# Antibody variants against a Campylobacterales FeoA family protein

The target was a FeoA family protein from Campylobacterales, possibly a single domain of it. FeoA proteins are associated with bacterial ferrous iron uptake. The modelled site spanned several strands and their neighbouring loops and helices.

Target sequence: MTLDEIIPYKPAIIKEITASGILLQKLFDMGFIEGTSIKLIRHSPLKDPIEVELLSYHITLRVNEAKAVKVSYE

Starting antibody Fv: VH: EVQLVQSGAEVKKPGESLKISCKGSGYTFSYYDIGWVRQMPGKGLEWMGMISPGNSKAYYSEKFKVQVTISADKSISTAYLQWSSLKASDTAMYYCARKEFTPDGVSYYWGQGTLVTVSS VL: DIVMTQTPLSLSVTPGQPASISCRSSQSLVSGYYKALLHWYLQKPGQSPQLLIYEISNRASGVPDRFSGSGSGTDFTLKISRVEAEDVGVYYCMQEFGMTRTFGQGTKVEIK

Structure prediction before any mutation:
């Protein structure tokens, strides 16, 4: 499943990043690598963007960016 | 109930090695980073760094980057703080801590602290 | 590195009176991607630190509403509307900016 589909406040583990180019580098620099724990904090009222927590800090992602982040609950 | 239980107090001499521990219970250990905080006697709090058990990477403040090693063993839900060669200036209380965001706000869980005394 | 400067370093308050603690960052806490976070902690005598305020103005779970936080840019304030005996201890601000975290020096609050 992708990051935008997870249950808020329930931690998931990053499994794969399917982005390329500039987006891949941005996600990598922010700590989006396999094994990193990630939590969806909230959707905006307009569904986009979303706020996520990883490595004990918060960032804002567009939904299209979040779809490039494959996760699982295990 | 979430708990962080630290190893006991240590009395050491300069030049000795030391590894102290922080065992997490009541939650899935690999989902939450564990941070380490130093408090020298009569002084304030200092952030040292953290371990992300899920990706096995440690992240350090610049001051502590070469002074300590932070690690974790997921199989026993334990984070570690380690010195290869202690100095008298390492005398301090050391806390581990983790943060959790919930719909009701933020919770912080702190270990009870490990007092490390380094003297000749 | 970012330096967080607290004022005052010591504060003696009559019970029931307000108290105010300032925290100043050496650099503006601004990022295009990261949510800059400023938190307040209380360390009561003989205890581990506890979170009071997260993200400038949000009270942590179980924290009384007499505690409030405010600020922006480089200047942040913790206010206690009515100081009670249980509020004694050392108050710390702490900044998070990406993976960088820095505590202020602490403000010791006592009842006179």

A structure prediction model produced all structures and binding outcomes described here; none was measured. H: and L: mark the antibody's heavy and light chains, target residues have no prefix, and numbering is sequential along each chain. Each variant was built on and compared with the working design, the best up to that point.

## H:Y59A and L:G98D

H:Y59A with L:G98D gave a poorer predicted binder. H:Y59 had rested against L55, and L:G98 had grazed Y57. Lost nonpolar cover over L55 may have mattered, but the variant could not be placed reliably.

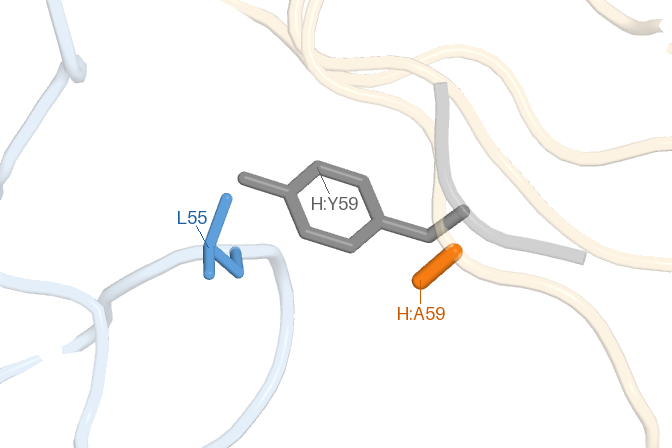
H:Y59A beside L55, with the old side chain gray, the new one orange and target residues blue. Only one of the repeated predictions is pictured each time, with dashes for its possible hydrogen bonds; the text follows the consensus of the predictions, so the two can differ.

## H:T102P and L:R101S

H:T102P and L:R101S together were expected to reduce affinity sharply. L:R101 had touched S56 and hydrogen-bonded to its backbone, while H:T102 only brushed Y9. Serine may have been too short for that bond, though no dependable pose emerged.

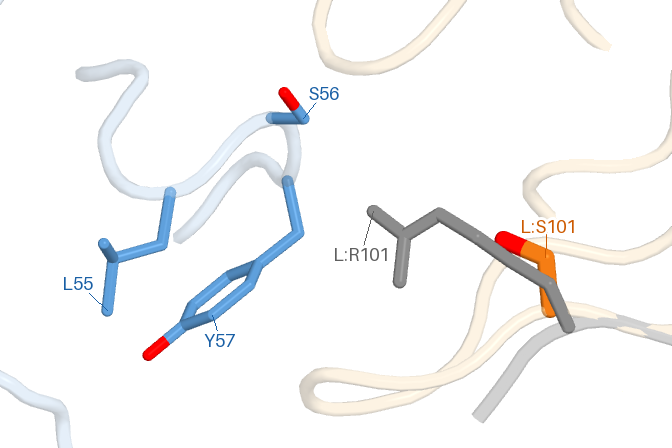
L:R101S near L55, S56 and Y57, overlaid on the earlier pose.

## H:N55Y

H:N55Y alone was predicted to diminish binding greatly. The asparagine had fitted against I33 and G35, hydrogen-bonding to T36 and, backbone to backbone, to G35. The new geometry was uncertain, but so close an approach probably left little room for a ring.

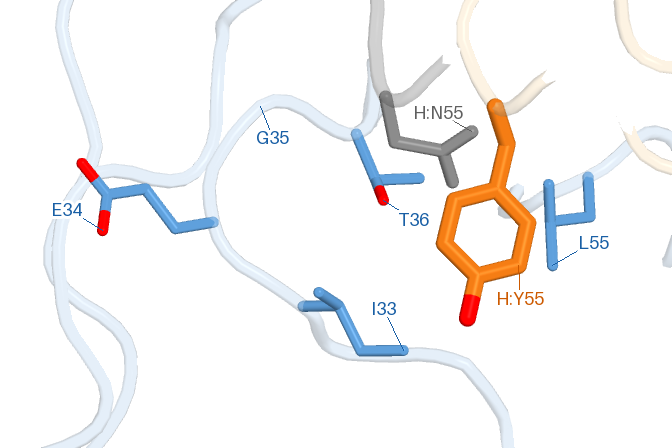
H:N55Y beside I33, G35 and T36.

## H:Y31R, H:S52K and H:F101L

Combining H:Y31R, H:S52K and H:F101L made a much poorer predicted binder. H:Y31 had covered P11 and I13, H:F101 had met I41 and H58, and H:S52 had skimmed L55. Lost aromatic packing or a charge beside leucine could explain the unsettled pose.

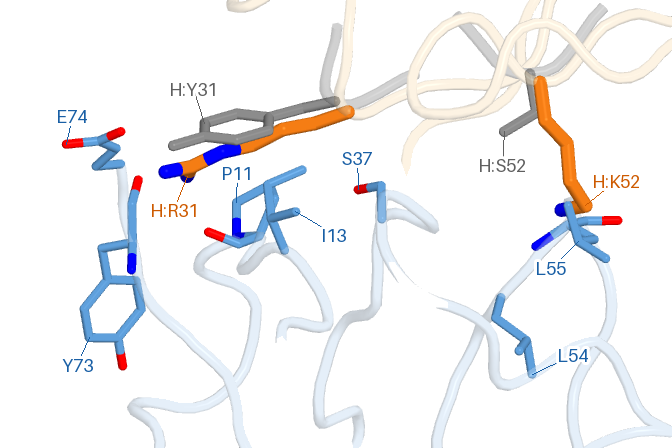
H:Y31R and H:S52K near P11, I13 and L55, overlaid on the earlier pose.

## H:D33I and H:G54V

H:D33I plus H:G54V was expected to hurt badly. Isoleucine could not reproduce the aspartate's hydrogen bonds to S56, and valine added bulk where glycine had grazed G35. Without a reliable pose, the cause remained open.

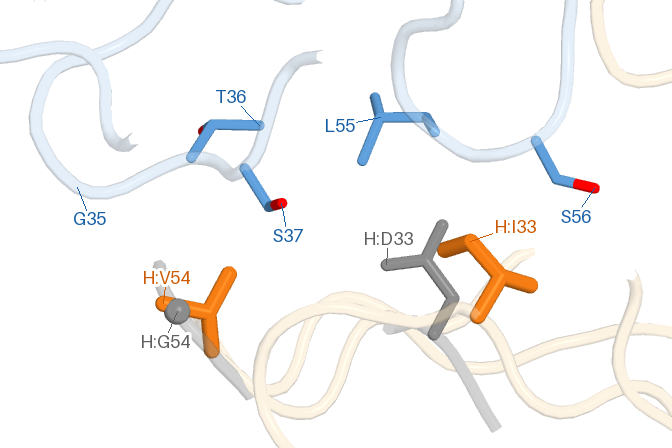
H:D33I and H:G54V near G35, L55 and S56.

## H:Y32R and L:Y34K

H:Y32R with L:Y34K was predicted to diminish binding steeply. H:Y32 had touched P11, and L:Y34 had lain across M30, Y57 and I59. Charges may have suited these largely nonpolar surfaces poorly, although their placement was unclear.

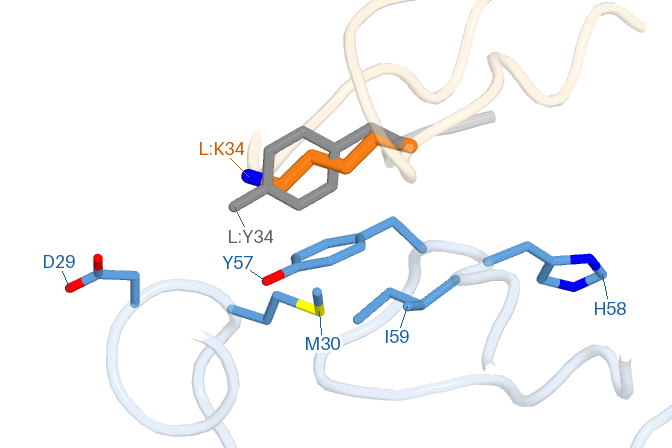
L:Y34K beside M30, Y57 and I59.

## H:Y32P, H:E100S and H:F101Y

The changes H:Y32P, H:E100S and H:F101Y were expected to reduce affinity. They removed the ring against P11 and an acid near K39, and added a hydroxyl to the ring against I41 and H58. The complex was too uncertain to separate these effects.

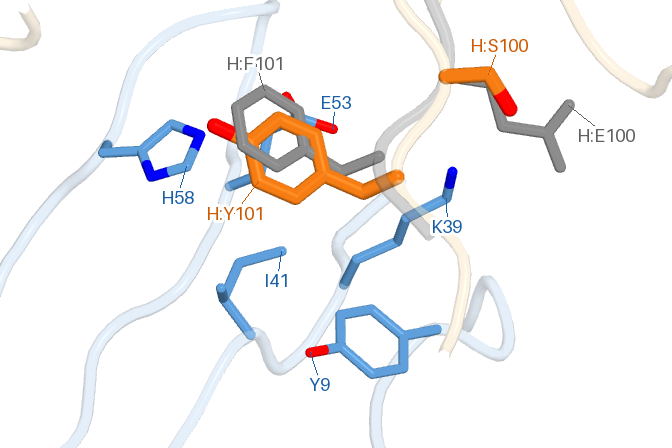
H:F101Y and H:E100S near K39, I41 and H58.

## H:S30Y, H:M50Y and H:G54H

H:S30Y, H:M50Y and H:G54H produced a far poorer predicted binder. H:M50 had leaned on L55, while H:S30 and H:G54 had just reached S37 and G35, respectively. The added rings perhaps crowded the interface, and no clear binding mode remained.

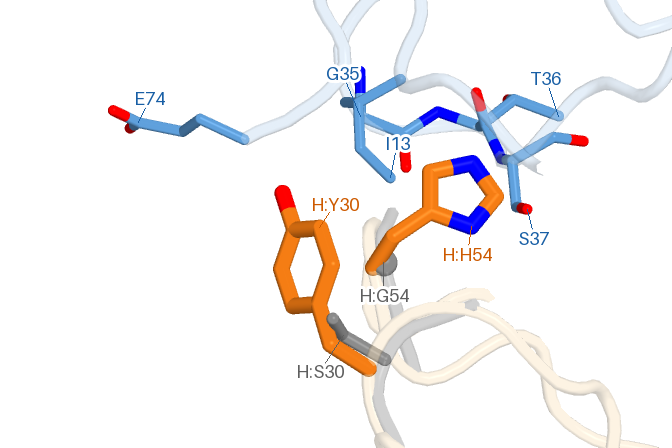
H:G54H and H:S30Y near G35 and S37, overlaid on the earlier pose.

## H:N55E and L:Y34W

Pairing H:N55E with L:Y34W was expected to hurt severely. It replaced the asparagine bonded to G35 and T36 with a longer, charged residue and enlarged the ring against M30, Y57 and I59. Either might have fitted badly; the pose was unresolved.

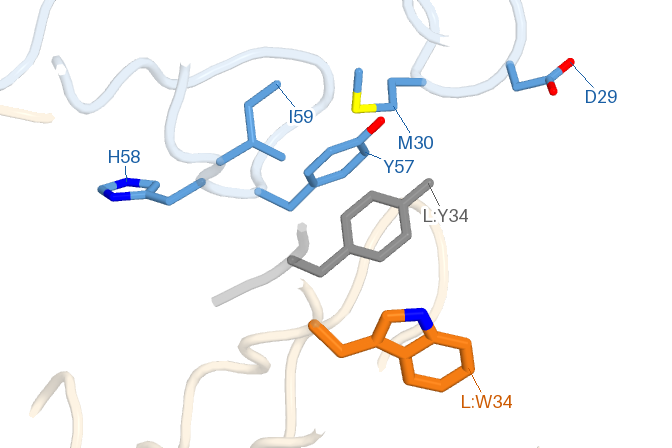
L:Y34W near M30, Y57 and I59, overlaid on the earlier pose.

## L:Y34N

L:Y34N gave a better predicted binder and replaced the start as the working design. Asparagine kept the contact with Y57 but gave up M30 and I59. Meanwhile L:M99 reached M30, and H:Y32 left P11. The large ring was evidently dispensable, and a smaller residue may have let neighbouring loops settle better.

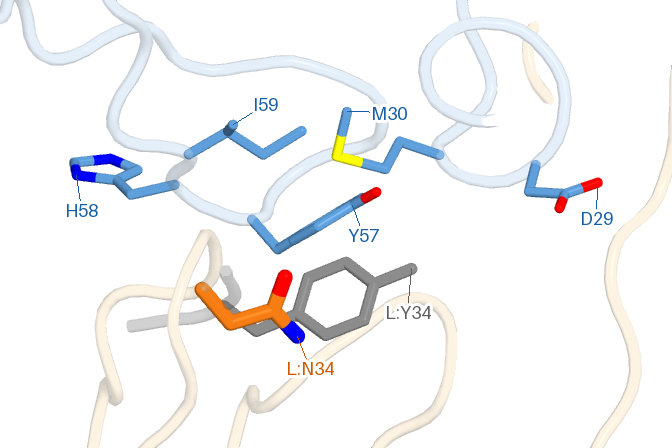
L:Y34N beside M30, Y57 and I59.

## H:Y31D, H:S52W and H:K99L

H:Y31D, H:S52W and H:K99L were together expected to reduce affinity greatly. H:K99 had formed a salt bridge with E53 and a hydrogen bond to the S56 backbone, neither possible for a leucine side chain. Losing the ring on P11 and I13, or adding bulk near L55, may also have contributed. No trustworthy pose resulted.

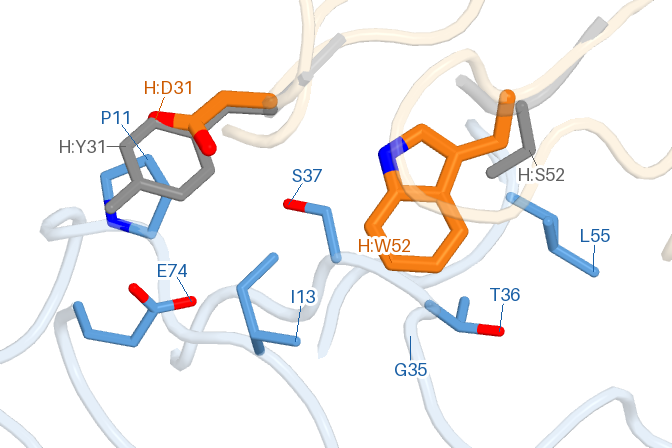
H:Y31D and H:S52W near P11, I13 and L55, overlaid on the earlier pose.

## H:N55F and H:F101M

H:N55F with H:F101M was a much poorer predicted binder. A ring again replaced the asparagine at G35 and T36, while methionine replaced the ring at I41 and H58. The pose was uncertain, but the resemblance to H:N55Y suggested that H:N55F contributed.

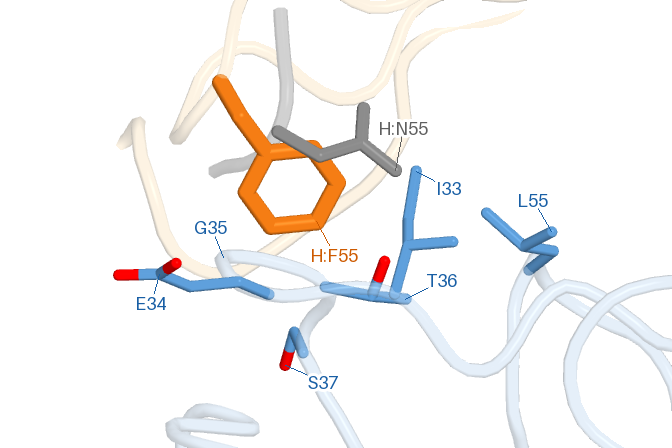
H:N55F near I33, G35 and T36, overlaid on the earlier pose.

## H:F101L and H:V106I

H:F101L and H:V106I were predicted to diminish binding markedly. H:F101 had lain against I41 and H58, whereas H:V106 had no consistent target contact. The variant could not be positioned reliably, and the contacts did not explain so large an effect from such mild changes.

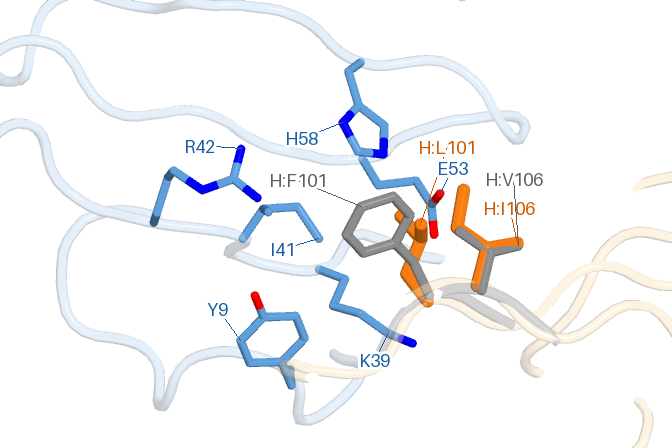
H:F101L and H:V106I with K39, I41 and H58, overlaid on the earlier pose.

## H:F101T and L:M99K

H:F101T with L:M99K was predicted to boost binding greatly, and both entered the working design. Threonine kept the backbone hydrogen bond to K39 and traded packing against I41 and H58 for contact with Y9 and a hydrogen bond to E53. L:K99 stayed against M30, left L55 and Y57, and hydrogen-bonded to the D29 backbone.

Elsewhere, H:N55 lost its I33 contact and G35 backbone bond but bonded to the E34 backbone, while L:R101 lost its bond to S56. Each new side chain supplied a polar bond, a plausible source of the gain, but neither was tested alone.

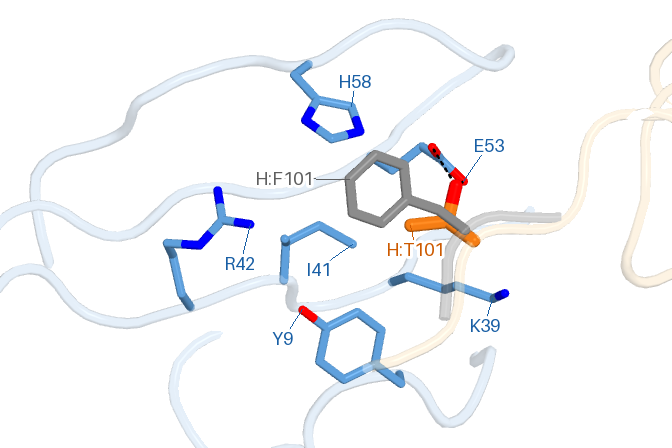
H:F101T beside Y9, K39 and E53.

## H:Y32I, H:T101Y and L:G98D

H:Y32I, H:T101Y and L:G98D were expected to hurt heavily. H:Y32 had by then rested on K39, H:T101 had bonded to E53, and L:G98 had brushed Y57. Losing the short hydroxyl's bond was one possible cause, with no firm pose to confirm it.

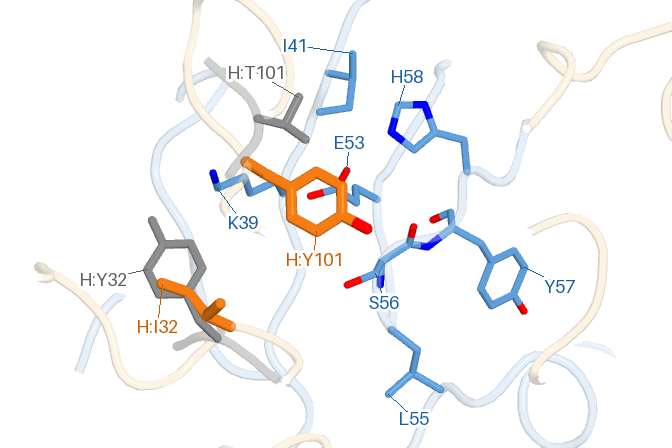
H:T101Y and H:Y32I near K39, E53 and H58, overlaid on the earlier pose.

## H:D33P, L:G32E and L:N34V

H:D33P, L:G32E and L:N34V were expected to enhance affinity, and all were carried forward. Proline stayed against L55 while giving up the hydrogen bond to S56. L:N34 had lost steady target contact, but valine reached Y57, as did L:K99. L:E32 only grazed K26. Better packing around Y57 may have helped, though no change was isolated.

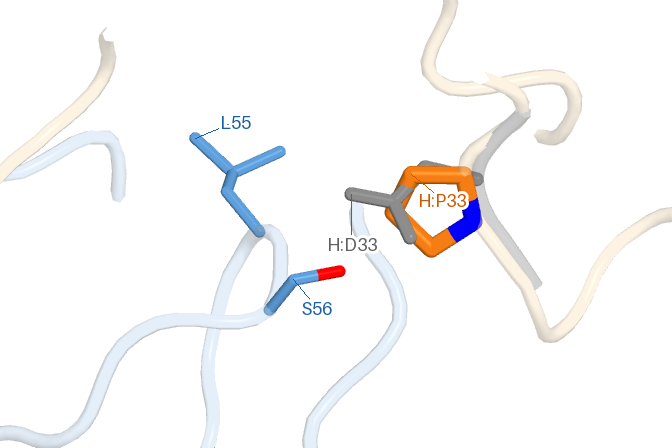
H:D33P beside L55 and S56.

## L:R101K

L:R101K left predicted binding about the same and was not kept. Lysine made the same hydrogen bond to the L55 backbone as arginine, suggesting that either long donor served. An added contact between L:L37 and Y57 brought no evident benefit.

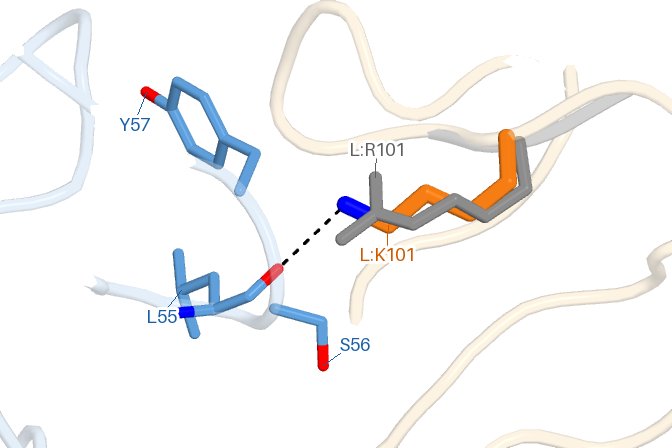
L:R101K beside L55, S56 and Y57.

## H:T101W and L:L37Y

H:T101W with L:L37Y was a poorer predicted binder. Tryptophan lay against E53 and H58 and bonded through its backbone to K39 and E53, while tyrosine added a bond to the H58 backbone. However, the threonine side-chain bond to E53 disappeared, along with the salt bridge from H:K99 to E53. These losses may have outweighed the new contacts.

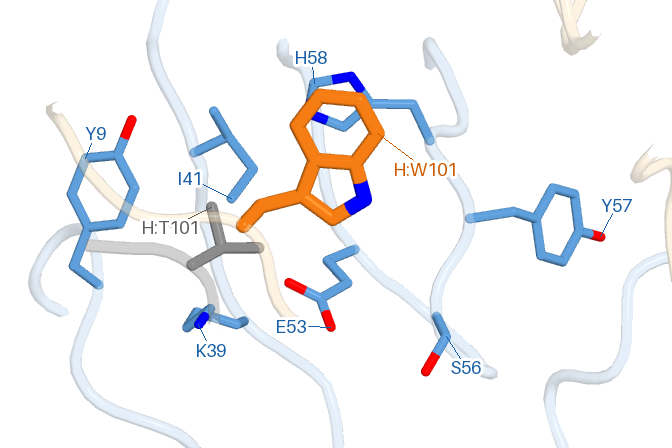
H:T101W beside K39, E53 and H58.

## The design with H:D33P, H:F101T, L:G32E, L:Y34V and L:M99K

The best design overall carried these changes and was a far better predicted binder than the start, with a confidently modelled interface.

Final sequence: VH: EVQLVQSGAEVKKPGESLKISCKGSGYTFSYYPIGWVRQMPGKGLEWMGMISPGNSKAYYSEKFKVQVTISADKSISTAYLQWSSLKASDTAMYYCARKETTPDGVSYYWGQGTLVTVSS VL: DIVMTQTPLSLSVTPGQPASISCRSSQSLVSEYVKALLHWYLQKPGQSPQLLIYEISNRASGVPDRFSGSGSGTDFTLKISRVEAEDVGVYYCMQEFGKTRTFGQGTKVEIK

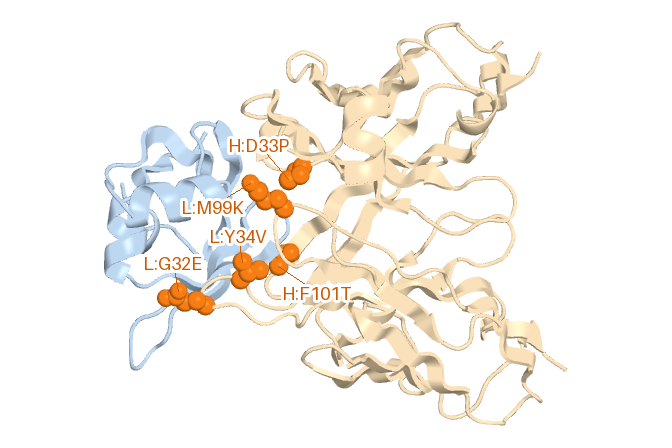
The final complex, with the target pale blue, the binder pale orange and side chains differing from the start as orange spheres.

## What the predictions favored

The predictions favored nonpolar cover for L55, from H:P33, H:M50 and H:Y59, and for Y57, from L:V34 and the hydrocarbon stem of L:K99. Aromatic rings served on the flanks: H:Y31 on P11 and I13, and L:Y33 on K26, M30, L61 and E65.

Polar sites favored matching partners. E53 took lysine at H:99 and a short hydroxyl at H:101, while H:E100 paired with K39 and L:K35 with E51. Compact H:N55 bonded to E34 and T36, and long donors at L:99 and L:101 reached the D29 and L55 backbones.

Single changes argued most directly against tyrosine at H:55 and L:34. Combined changes suggested, less surely, avoiding bulk at H:52 and H:54, rings in place of H:T101, aspartate at L:98, and loss of the basic residues at H:99 and L:101.